# Tuning a minibinder against a Leisingera alpha/beta hydrolase

The target is an alpha/beta hydrolase from an unclassified Leisingera, or possibly one domain of it.

Target sequence: MSKINTQQSISDWRILSELQGIPRASQFVMMGGEVRLVRGEQTAAPECRWLVQLHGFSARGATLRDALDSWIVIAGLSPFGMP

Starting binder, the first reference: NLAIAKILSEMVEELEAARGASAEEKIKVLDKIFRRIIKRLKKKTKISESEFEEMRREAIEEFREEAEKGGKIDIDEMILAVLKFLKKIFKKAQ

Here is the predicted structure of the unmutated complex.
Amino acid sequence: MSKINTQQSISDWRILSELQGIPRASQFVMMGGEVRLVRGEQTAAPECRWLVQLHGFSARGATLRDALDSWIVIAGLSPFGMP
Amino acid sequence: NLAIAKILSEMVEELEAARGASAEEKIKVLDKIFRRIIKRLKKKTKISESEFEEMRREAIEEFREEAEKGGKIDIDEMILAVLKFLKKIFKKAQ
Repeated sequence: MSKINTQQSISDWRILSELQGIPRASQFVMMGGEVRLVRGEQTAAPECRWLVQLHGFSARGATLRDALDSWIVIAGLSPFGMP
Repeated sequence: NLAIAKILSEMVEELEAARGASAEEKIKVLDKIFRRIIKRLKKKTKISESEFEEMRREAIEEFREEAEKGGKIDIDEMILAVLKFLKKIFKKAQ
């Protein structure tokens, strides 16, 4: 099992926190982030169709913006203290 | 990164304008966006023109295959395709 790089996670979180919207999305994927649409075609709830993952944190949202906002919050709750 | 942000902002408007278009027309819109991205990034990377063309063709084919699985091509699927293309370029540039 690979160890999560805490230093890299803190640095990336800080950069992403200072971006919004489309620049945040593009930077997220350039850092190696995974971005997907959940494909439950018969019953997919539109409020949760986006899934984003980076550095062991995952978040969902109805829009890409919502999913990334949630990722920022979740990663920011890390016990290692973000500046 | 301002250049990329500008392209992506224009992308959203173009994708919205294509909302009612056929699947083939939507693929053409994506291809146009991919070419615009390449034009802006070619001076900022060491990726050759032929490598960019290969990545563009692969990204279009991946989108076509994924769209056939899902059955619908909406704006979210097109946004995802552009983000995947950007990720492919930046992995190659490293």

Every structure and binding outcome here is a computed prediction, and none comes from an experiment.

## K87->L

K87, in the binder's fourth helix, lies against the target's V29 and G32, hydrogen bonds to the backbone of G32 and G33, and forms a salt bridge with E34. What happens when leucine takes its place?

The substitution is computed to be unfavorable, so the reference stands. Leucine keeps only the V29 contact. Its hydrocarbon side chain cannot form hydrogen bonds or salt bridges, and the likely cost is that nothing in this design makes up for them.

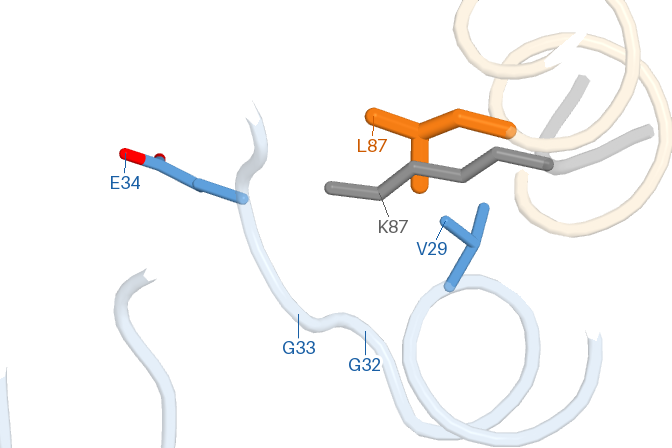
K87->L beside target V29, G32, G33 and E34, with the old side chain gray, the new one orange and target residues blue. Only one of the repeated predictions is pictured each time, with dashes for its possible hydrogen bonds; the discussion ignores those that don't recur across predictions.

## L8->E, E66->K and F90->Y

The binder's L8, in helix 1, touches target I22. Its E66, in helix 3, pairs with target R39, and its F90, in helix 4, rests on target M30. How does a design that changes all three fare?

It is about as likely to bind, by the model, and is set aside. E8 still touches I22 and adds a hydrogen bond to target S26, while Y90 stays on M30. K66 puts a positive charge near R39, and binder K87 loses its bridge to target E34. Gains and losses may cancel, or each may be small.

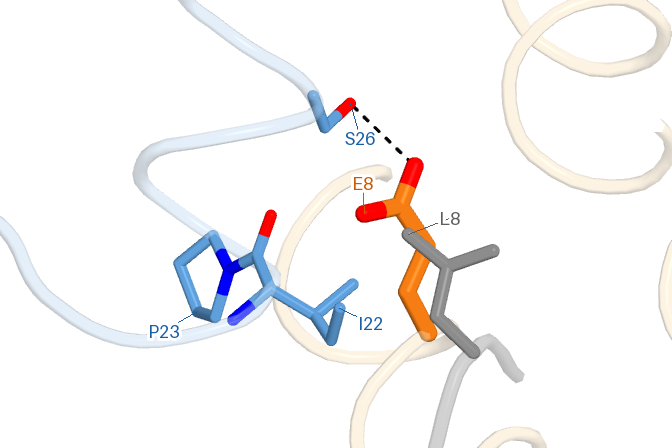
L8->E with target I22, P23 and S26.

## L80->E and K87->G

L80, in binder helix 4, sits against the target's strand residues V35, R36, L37 and W50. K87 makes its polar contacts with target G32, G33 and E34. What follows from a glutamate at 80 and a glycine at 87?

The pair is computed to be favorable, and this design becomes the reference. E80 keeps the contacts with R36, L37 and W50, hydrogen bonds to the backbone of L37, and takes over the salt bridge to target R39 from binder E77, which now pairs with target R49. G87 only grazes target V29.

Glutamate plausibly suits this spot because its carbon stem can lie on nonpolar groups while its tip reaches polar partners. The two substitutions arrive together, so neither can claim the gain alone, but K87's contacts are evidently dispensable here.

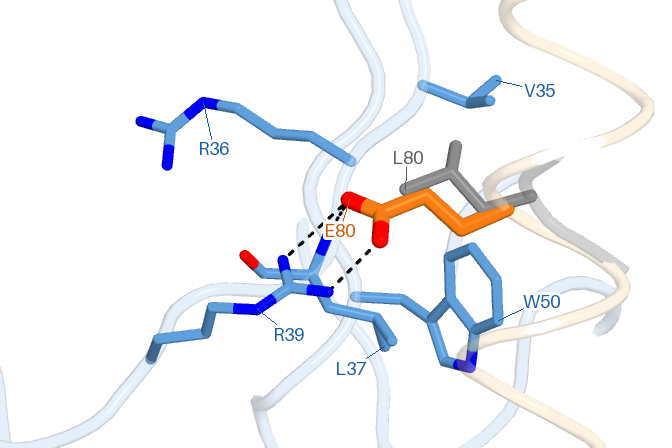
L80->E among target V35, R36, L37, R39 and W50.

## V12->T

The binder's V12, in helix 1, touches target I22. Does it matter if threonine, similar in shape but carrying a hydroxyl, replaces it?

The substitution is computed to be roughly neutral and is not kept. T12 has no lasting contact with the target, which suggests that valine's contact with I22 contributes little.

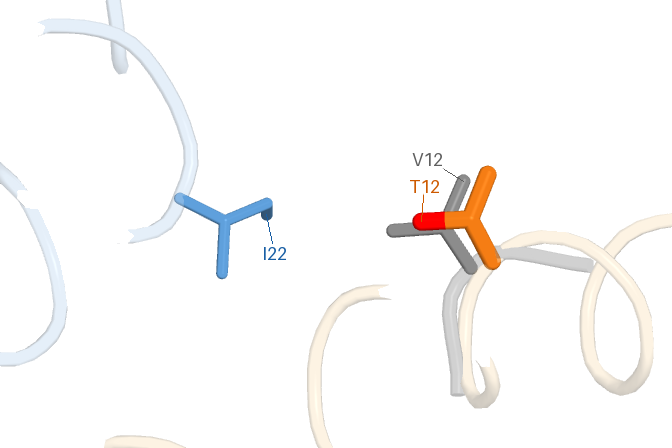
V12->T next to target I22.

## D74->E, E80->D and L86->R

D74, in a binder loop, pairs with target R49. E80 links to target L37 and R39, and L86, in helix 4, lies across S26, V29 and M30 of a target helix. What comes of lengthening one acid, shortening the other and putting arginine at 86?

This design is far less likely to bind, by the model, and is dropped. It has no reliable predicted placement on the target, so there are no new contacts to read. A charge on a largely nonpolar patch and a shorter reach at 80 are both plausible causes.

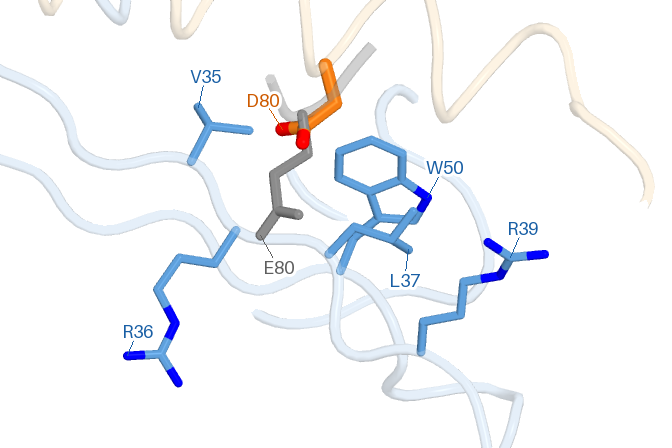
E80->D with target V35, R36, L37, R39 and W50.

## N1->R, E80->S and L83->F

N1, at the binder's tip, touches target M30. E80 holds target R36, L37, R39 and W50, while L83, a turn further along helix 4, meets target V29 and V35. How do arginine, serine and phenylalanine do in their places?

Together they are computed to be unfavorable, and the reference stays. R1 makes no persistent contact. S80 still touches L37 and W50 but loses R36, the backbone hydrogen bond and the salt bridge. F83 keeps V35 and trades V29 for target A25 and L64. Serine may be too small to do glutamate's job, though the bulky ring could also disturb the fit.

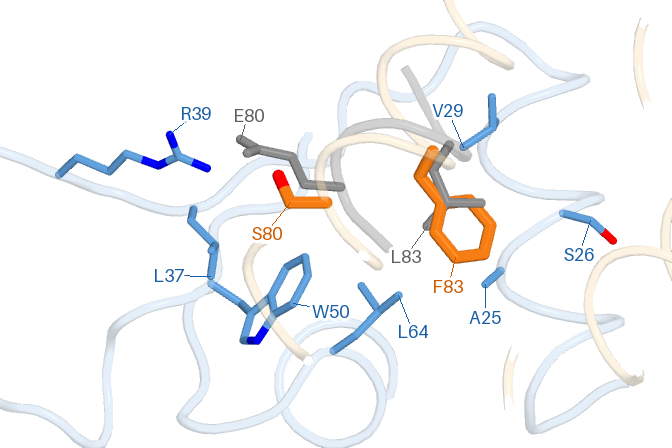
E80->S and L83->F with target A25, V29, L37, R39, W50 and L64.

## S9->K

S9, in binder helix 1, only brushes target I22. What does the much longer lysine do here?

By the model, binding is about as likely as before, and the reference is unchanged. K9 does settle against I22, but this contact seems to be worth little.

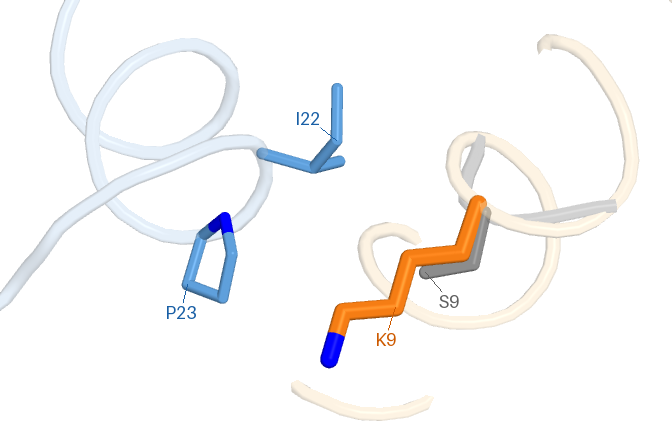
S9->K near target I22 and P23.

## S9->L and E66->Q

Binder S9 skims target I22, and binder E66 forms a salt bridge with target R39. What if the first becomes hydrophobic and the second loses its charge?

The computed outcome hardly moves, and neither substitution is kept. L9 lies against I22, and Q66 hydrogen bonds to R39. With lysine also tolerated at 66 in an earlier design, that salt bridge looks optional.

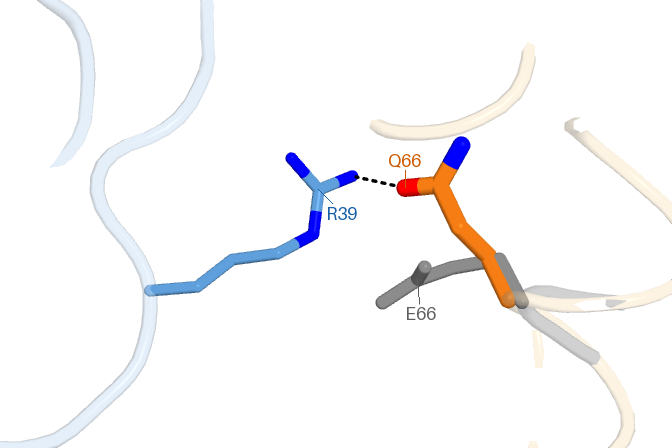
E66->Q beside target R39.

## L86->K

The binder's L86 covers target S26, V29 and M30. How does lysine, with a long carbon chain and a charged end, compare?

On its own, this substitution is computed to be strongly unfavorable, so leucine stays. K86 touches only M30. The likely reason is that leucine's branched, nonpolar side chain fits this face of the target helix, whereas a charged group is costly to bury there. The same could apply to the earlier arginine.

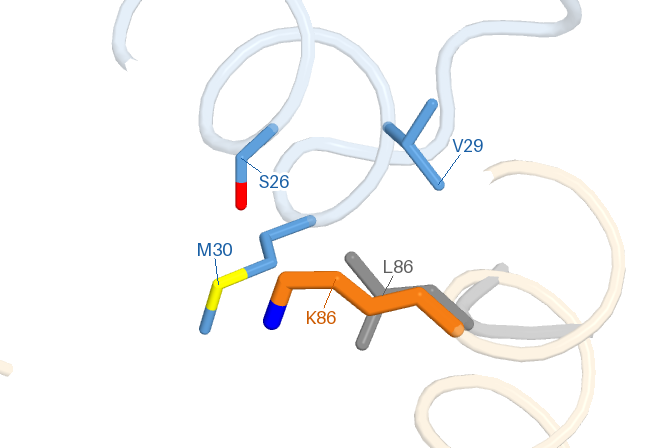
L86->K with target S26, V29 and M30.

## E80->D and K84->Q

Binder E80 touches target R36, L37 and W50 and pairs with R39. K84, also in helix 4, leans on R36 and brings its own positive charge near R39. What results from shortening the acid and neutralizing the lysine?

The model finds this design much less likely to bind, and it is not carried forward. D80 keeps L37, its backbone hydrogen bond and W50, but loses R36 and R39. Q84 hydrogen bonds to the backbone of target V35. Elsewhere, binder L83 leaves target V29 and V35, and binder E77 loses target R49. Aspartate, one carbon shorter, may force the helix to sit differently, though Q84 could share the blame.

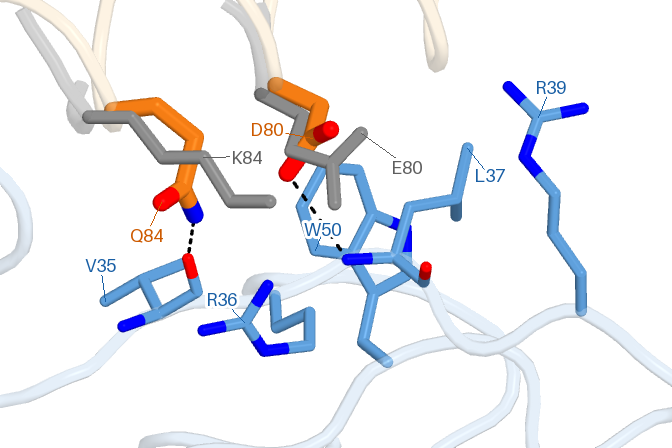
E80->D and K84->Q with target V35, R36, L37, R39 and W50.

## L8->M

In the reference, binder L8 touches target I22 and S26. What does unbranched, flexible methionine change?

The design is more likely to bind, by the model, and becomes the reference. M8 touches only I22, while binder L83 gains a contact with target A25. Methionine may let the helices settle a little differently, but the contacts do not clearly explain the gain.

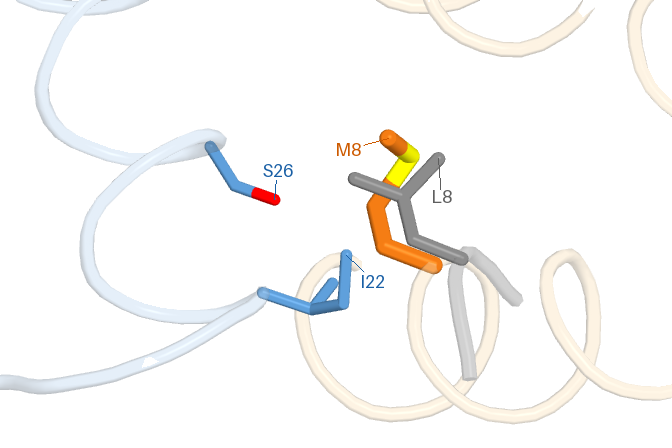
L8->M beside target I22 and S26.

## A5->M, D74->E and F90->Y

A5, in binder helix 1, has no stable target contact in the reference. Binder D74 pairs with target R49, and binder F90 rests on target M30. What happens when all three grow larger?

This combination is computed to be favorable, and the reference now carries all three substitutions. M5 stretches across P23, S26 and Q27 of the target helix. E74 lets go of R49, and Y90 stays on M30. Methionine covering surface that alanine leaves open is a plausible explanation, although no design tests it alone.

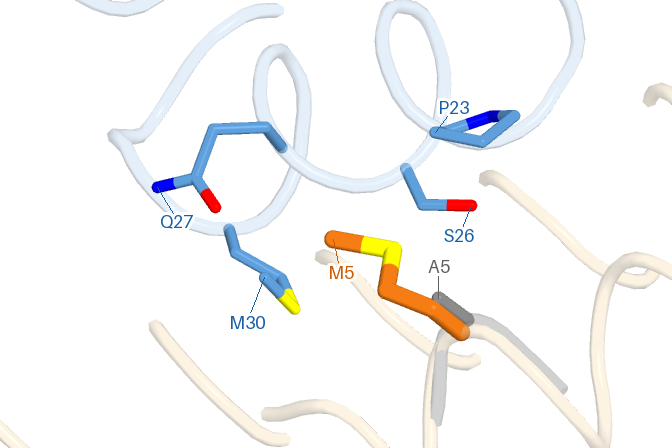
A5->M with target P23, S26, Q27 and M30.

## S9->T

Binder S9 still makes only glancing contact with target I22. Does threonine's extra methyl group make a difference?

The substitution is computed to be about neutral, and serine remains. T9 lightly brushes target I22 and P23. With lysine and leucine also tolerated, position 9 appears to lie at a permissive edge of the interface.

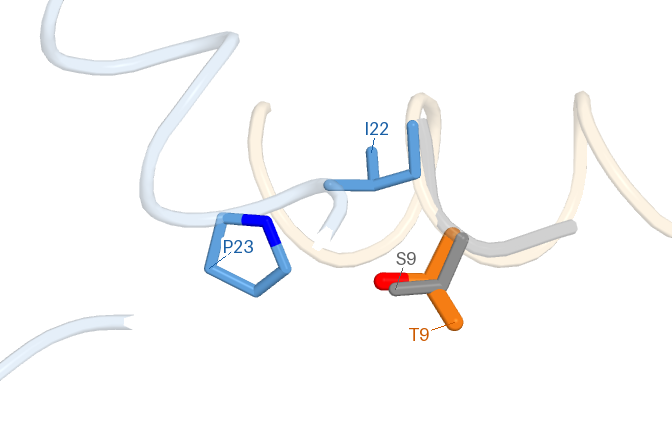
S9->T near target I22 and P23.

## A23->P

The binder's A23, in helix 2, makes no regular contact with the target. What does proline, with its constrained backbone, do there?

Predicted binding is essentially unchanged, and the substitution is left out. The proline does not engage the target either. It can disrupt a helix, but may be tolerated here because it lies near the helix's start.

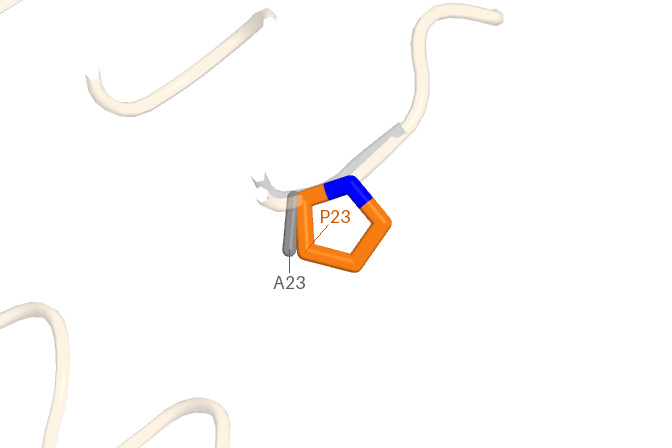
A23->P in the binder, with no target residue close enough to draw.

## A21->L

A21 lies in a binder loop, clear of the target. Does a larger hydrophobic side chain alter anything?

The model rates this design about as likely to bind as the reference, which stays. L21 finds no partner on the target, so its added bulk probably has nothing to act on.

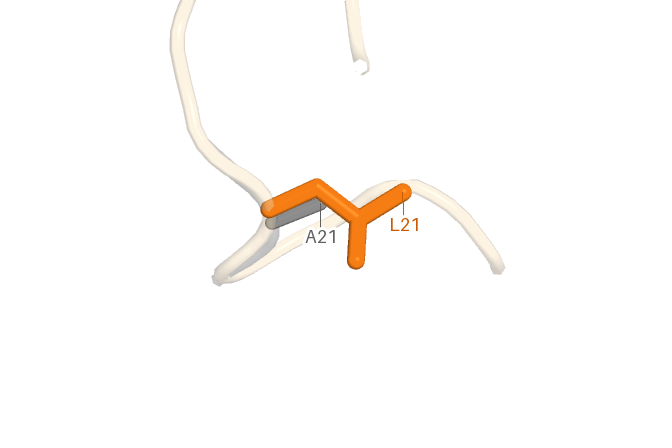
A21->L, with no target residue near enough to show.

## R19->A and F85->L

Neither the binder's R19, in a loop, nor its F85, in helix 4, holds a contact with the target. What comes of making both smaller?

The pair is computed to make little difference and is not adopted. Neither new side chain engages the target. Although 85 is next to the sensitive L86, neighbors in a helix point in different directions, which probably explains the contrast.

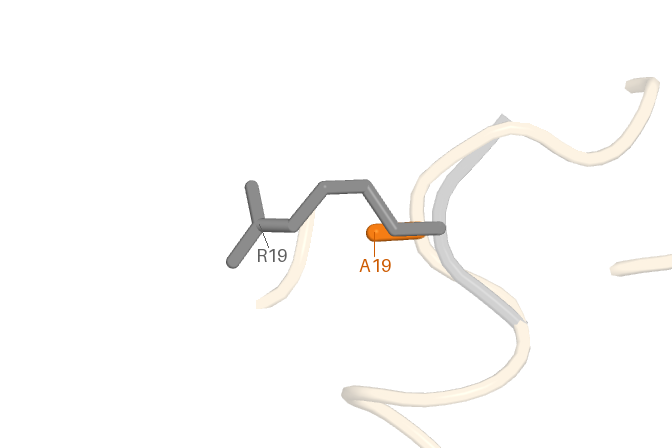
R19->A, with no target residue within drawing range.

## E66->Y, E80->D and L86->M

Binder E66 now only grazes target R39. E80 keeps its links to target R36, L37, R39 and W50, and L86 covers target S26, V29 and M30. How do tyrosine, aspartate and methionine fare at these positions?

They are computed to be highly unfavorable together, and the reference holds. Y66 lies against R39. D80 keeps both the backbone hydrogen bond and the salt bridge this time but again loses R36, and M86 loses V29. New contacts elsewhere, including a hydrogen bond from binder D76 to target W50, do not compensate. Charge at 80 and hydrophobicity at 86 may not suffice without the matching shape, though the three effects cannot be separated.

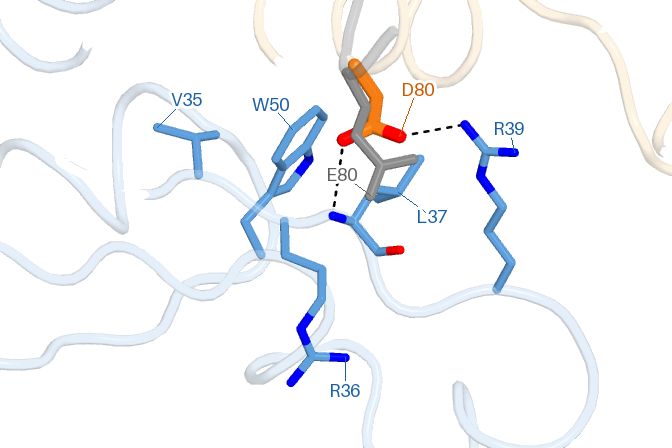
E80->D among target V35, R36, L37, R39 and W50.

## A23->P and M55->I

The binder's A23, in helix 2, and M55, in helix 3, both lack sustained target contacts. What do proline and isoleucine do together?

Binding is no more or less likely to any clear degree, by the model, so the reference is retained. Neither new residue engages the target. Binder M11 picks up a contact with target I22, with no evident benefit.

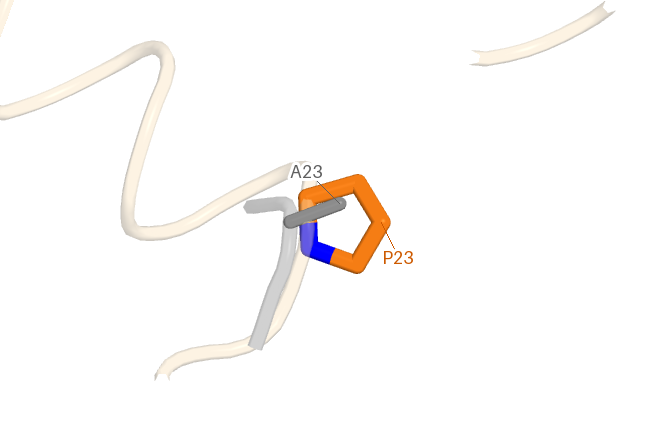
A23->P in the binder, with no target residue close enough to appear.

## E77->R, E80->D and L83->G

In binder helix 4, E77 touches target L37 and pairs with R49, E80 links to target L37 and R39, and L83 nestles among target A25, V29 and V35. What follows from reversing the first charge, shortening the second and removing the leucine side chain?

The design is computed to be very unfavorable and is dropped. The model cannot place it on the target with confidence. Arginine could repel R49, aspartate shortens the reach at 80, and glycine removes nonpolar contact and tends to loosen a helix. Any of these might contribute.

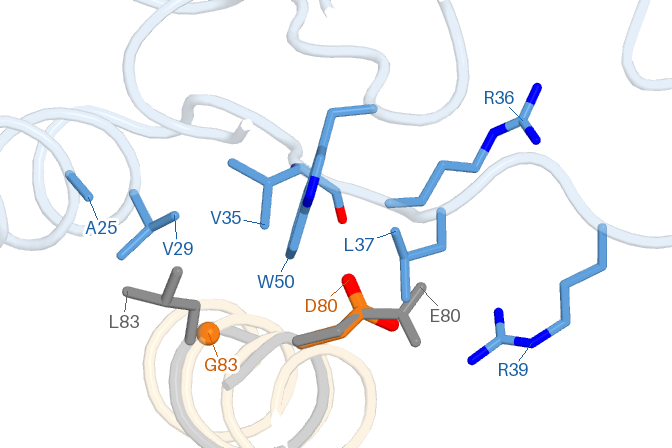
E80->D and L83->G, with the variant laid onto the earlier design's pose, beside target A25, V29, V35, R36, L37, R39 and W50.

## The resulting design

The best design is the reference formed by adding A5->M, D74->E and F90->Y to the earlier L80->E, K87->G and L8->M. By the model, it is far more likely to bind than the starting binder, and its interface is predicted with confidence.

Final sequence: NLAIMKIMSEMVEELEAARGASAEEKIKVLDKIFRRIIKRLKKKTKISESEFEEMRREAIEEFREEAEKGGKIEIDEMIEAVLKFLGKIYKKAQ

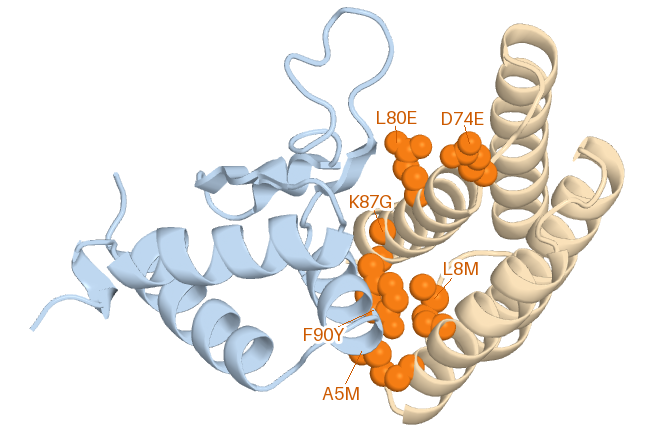
The whole final complex, with the target pale blue, the binder pale orange and side chains that differ from the start as orange spheres.

## What this target wants from a binder

The predictions favor a helix, here the binder's fourth, with nonpolar side chains facing the target's helix and acids facing its arginines. Binder L86 covers target S26, V29 and M30, and lysine there is enough to cause a large predicted loss. Binder L83 fits among target A25, V29 and V35. Designs with phenylalanine or glycine at 83 do worse, though both carry other substitutions.

At 80 the predictions favor glutamate, which lies along target R36, L37 and W50 while bonding to the L37 backbone and R39. Every design with aspartate or serine there fares worse, always alongside other changes. Binder D76 and E77 pair with target R49, and further along, binder K84 meets target R36, Y90 rests on M30, and K91 pairs with E34.

In binder helix 1, the predictions favor methionine at 8, and the best design also has methionine at 5, across target P23, S26 and Q27. Changes at binder positions 9 and 12, and at those clear of the target, have little computed effect. The things to avoid are a positive charge at 86 and, less certainly, a shorter side chain at 80 or a very different size at 83.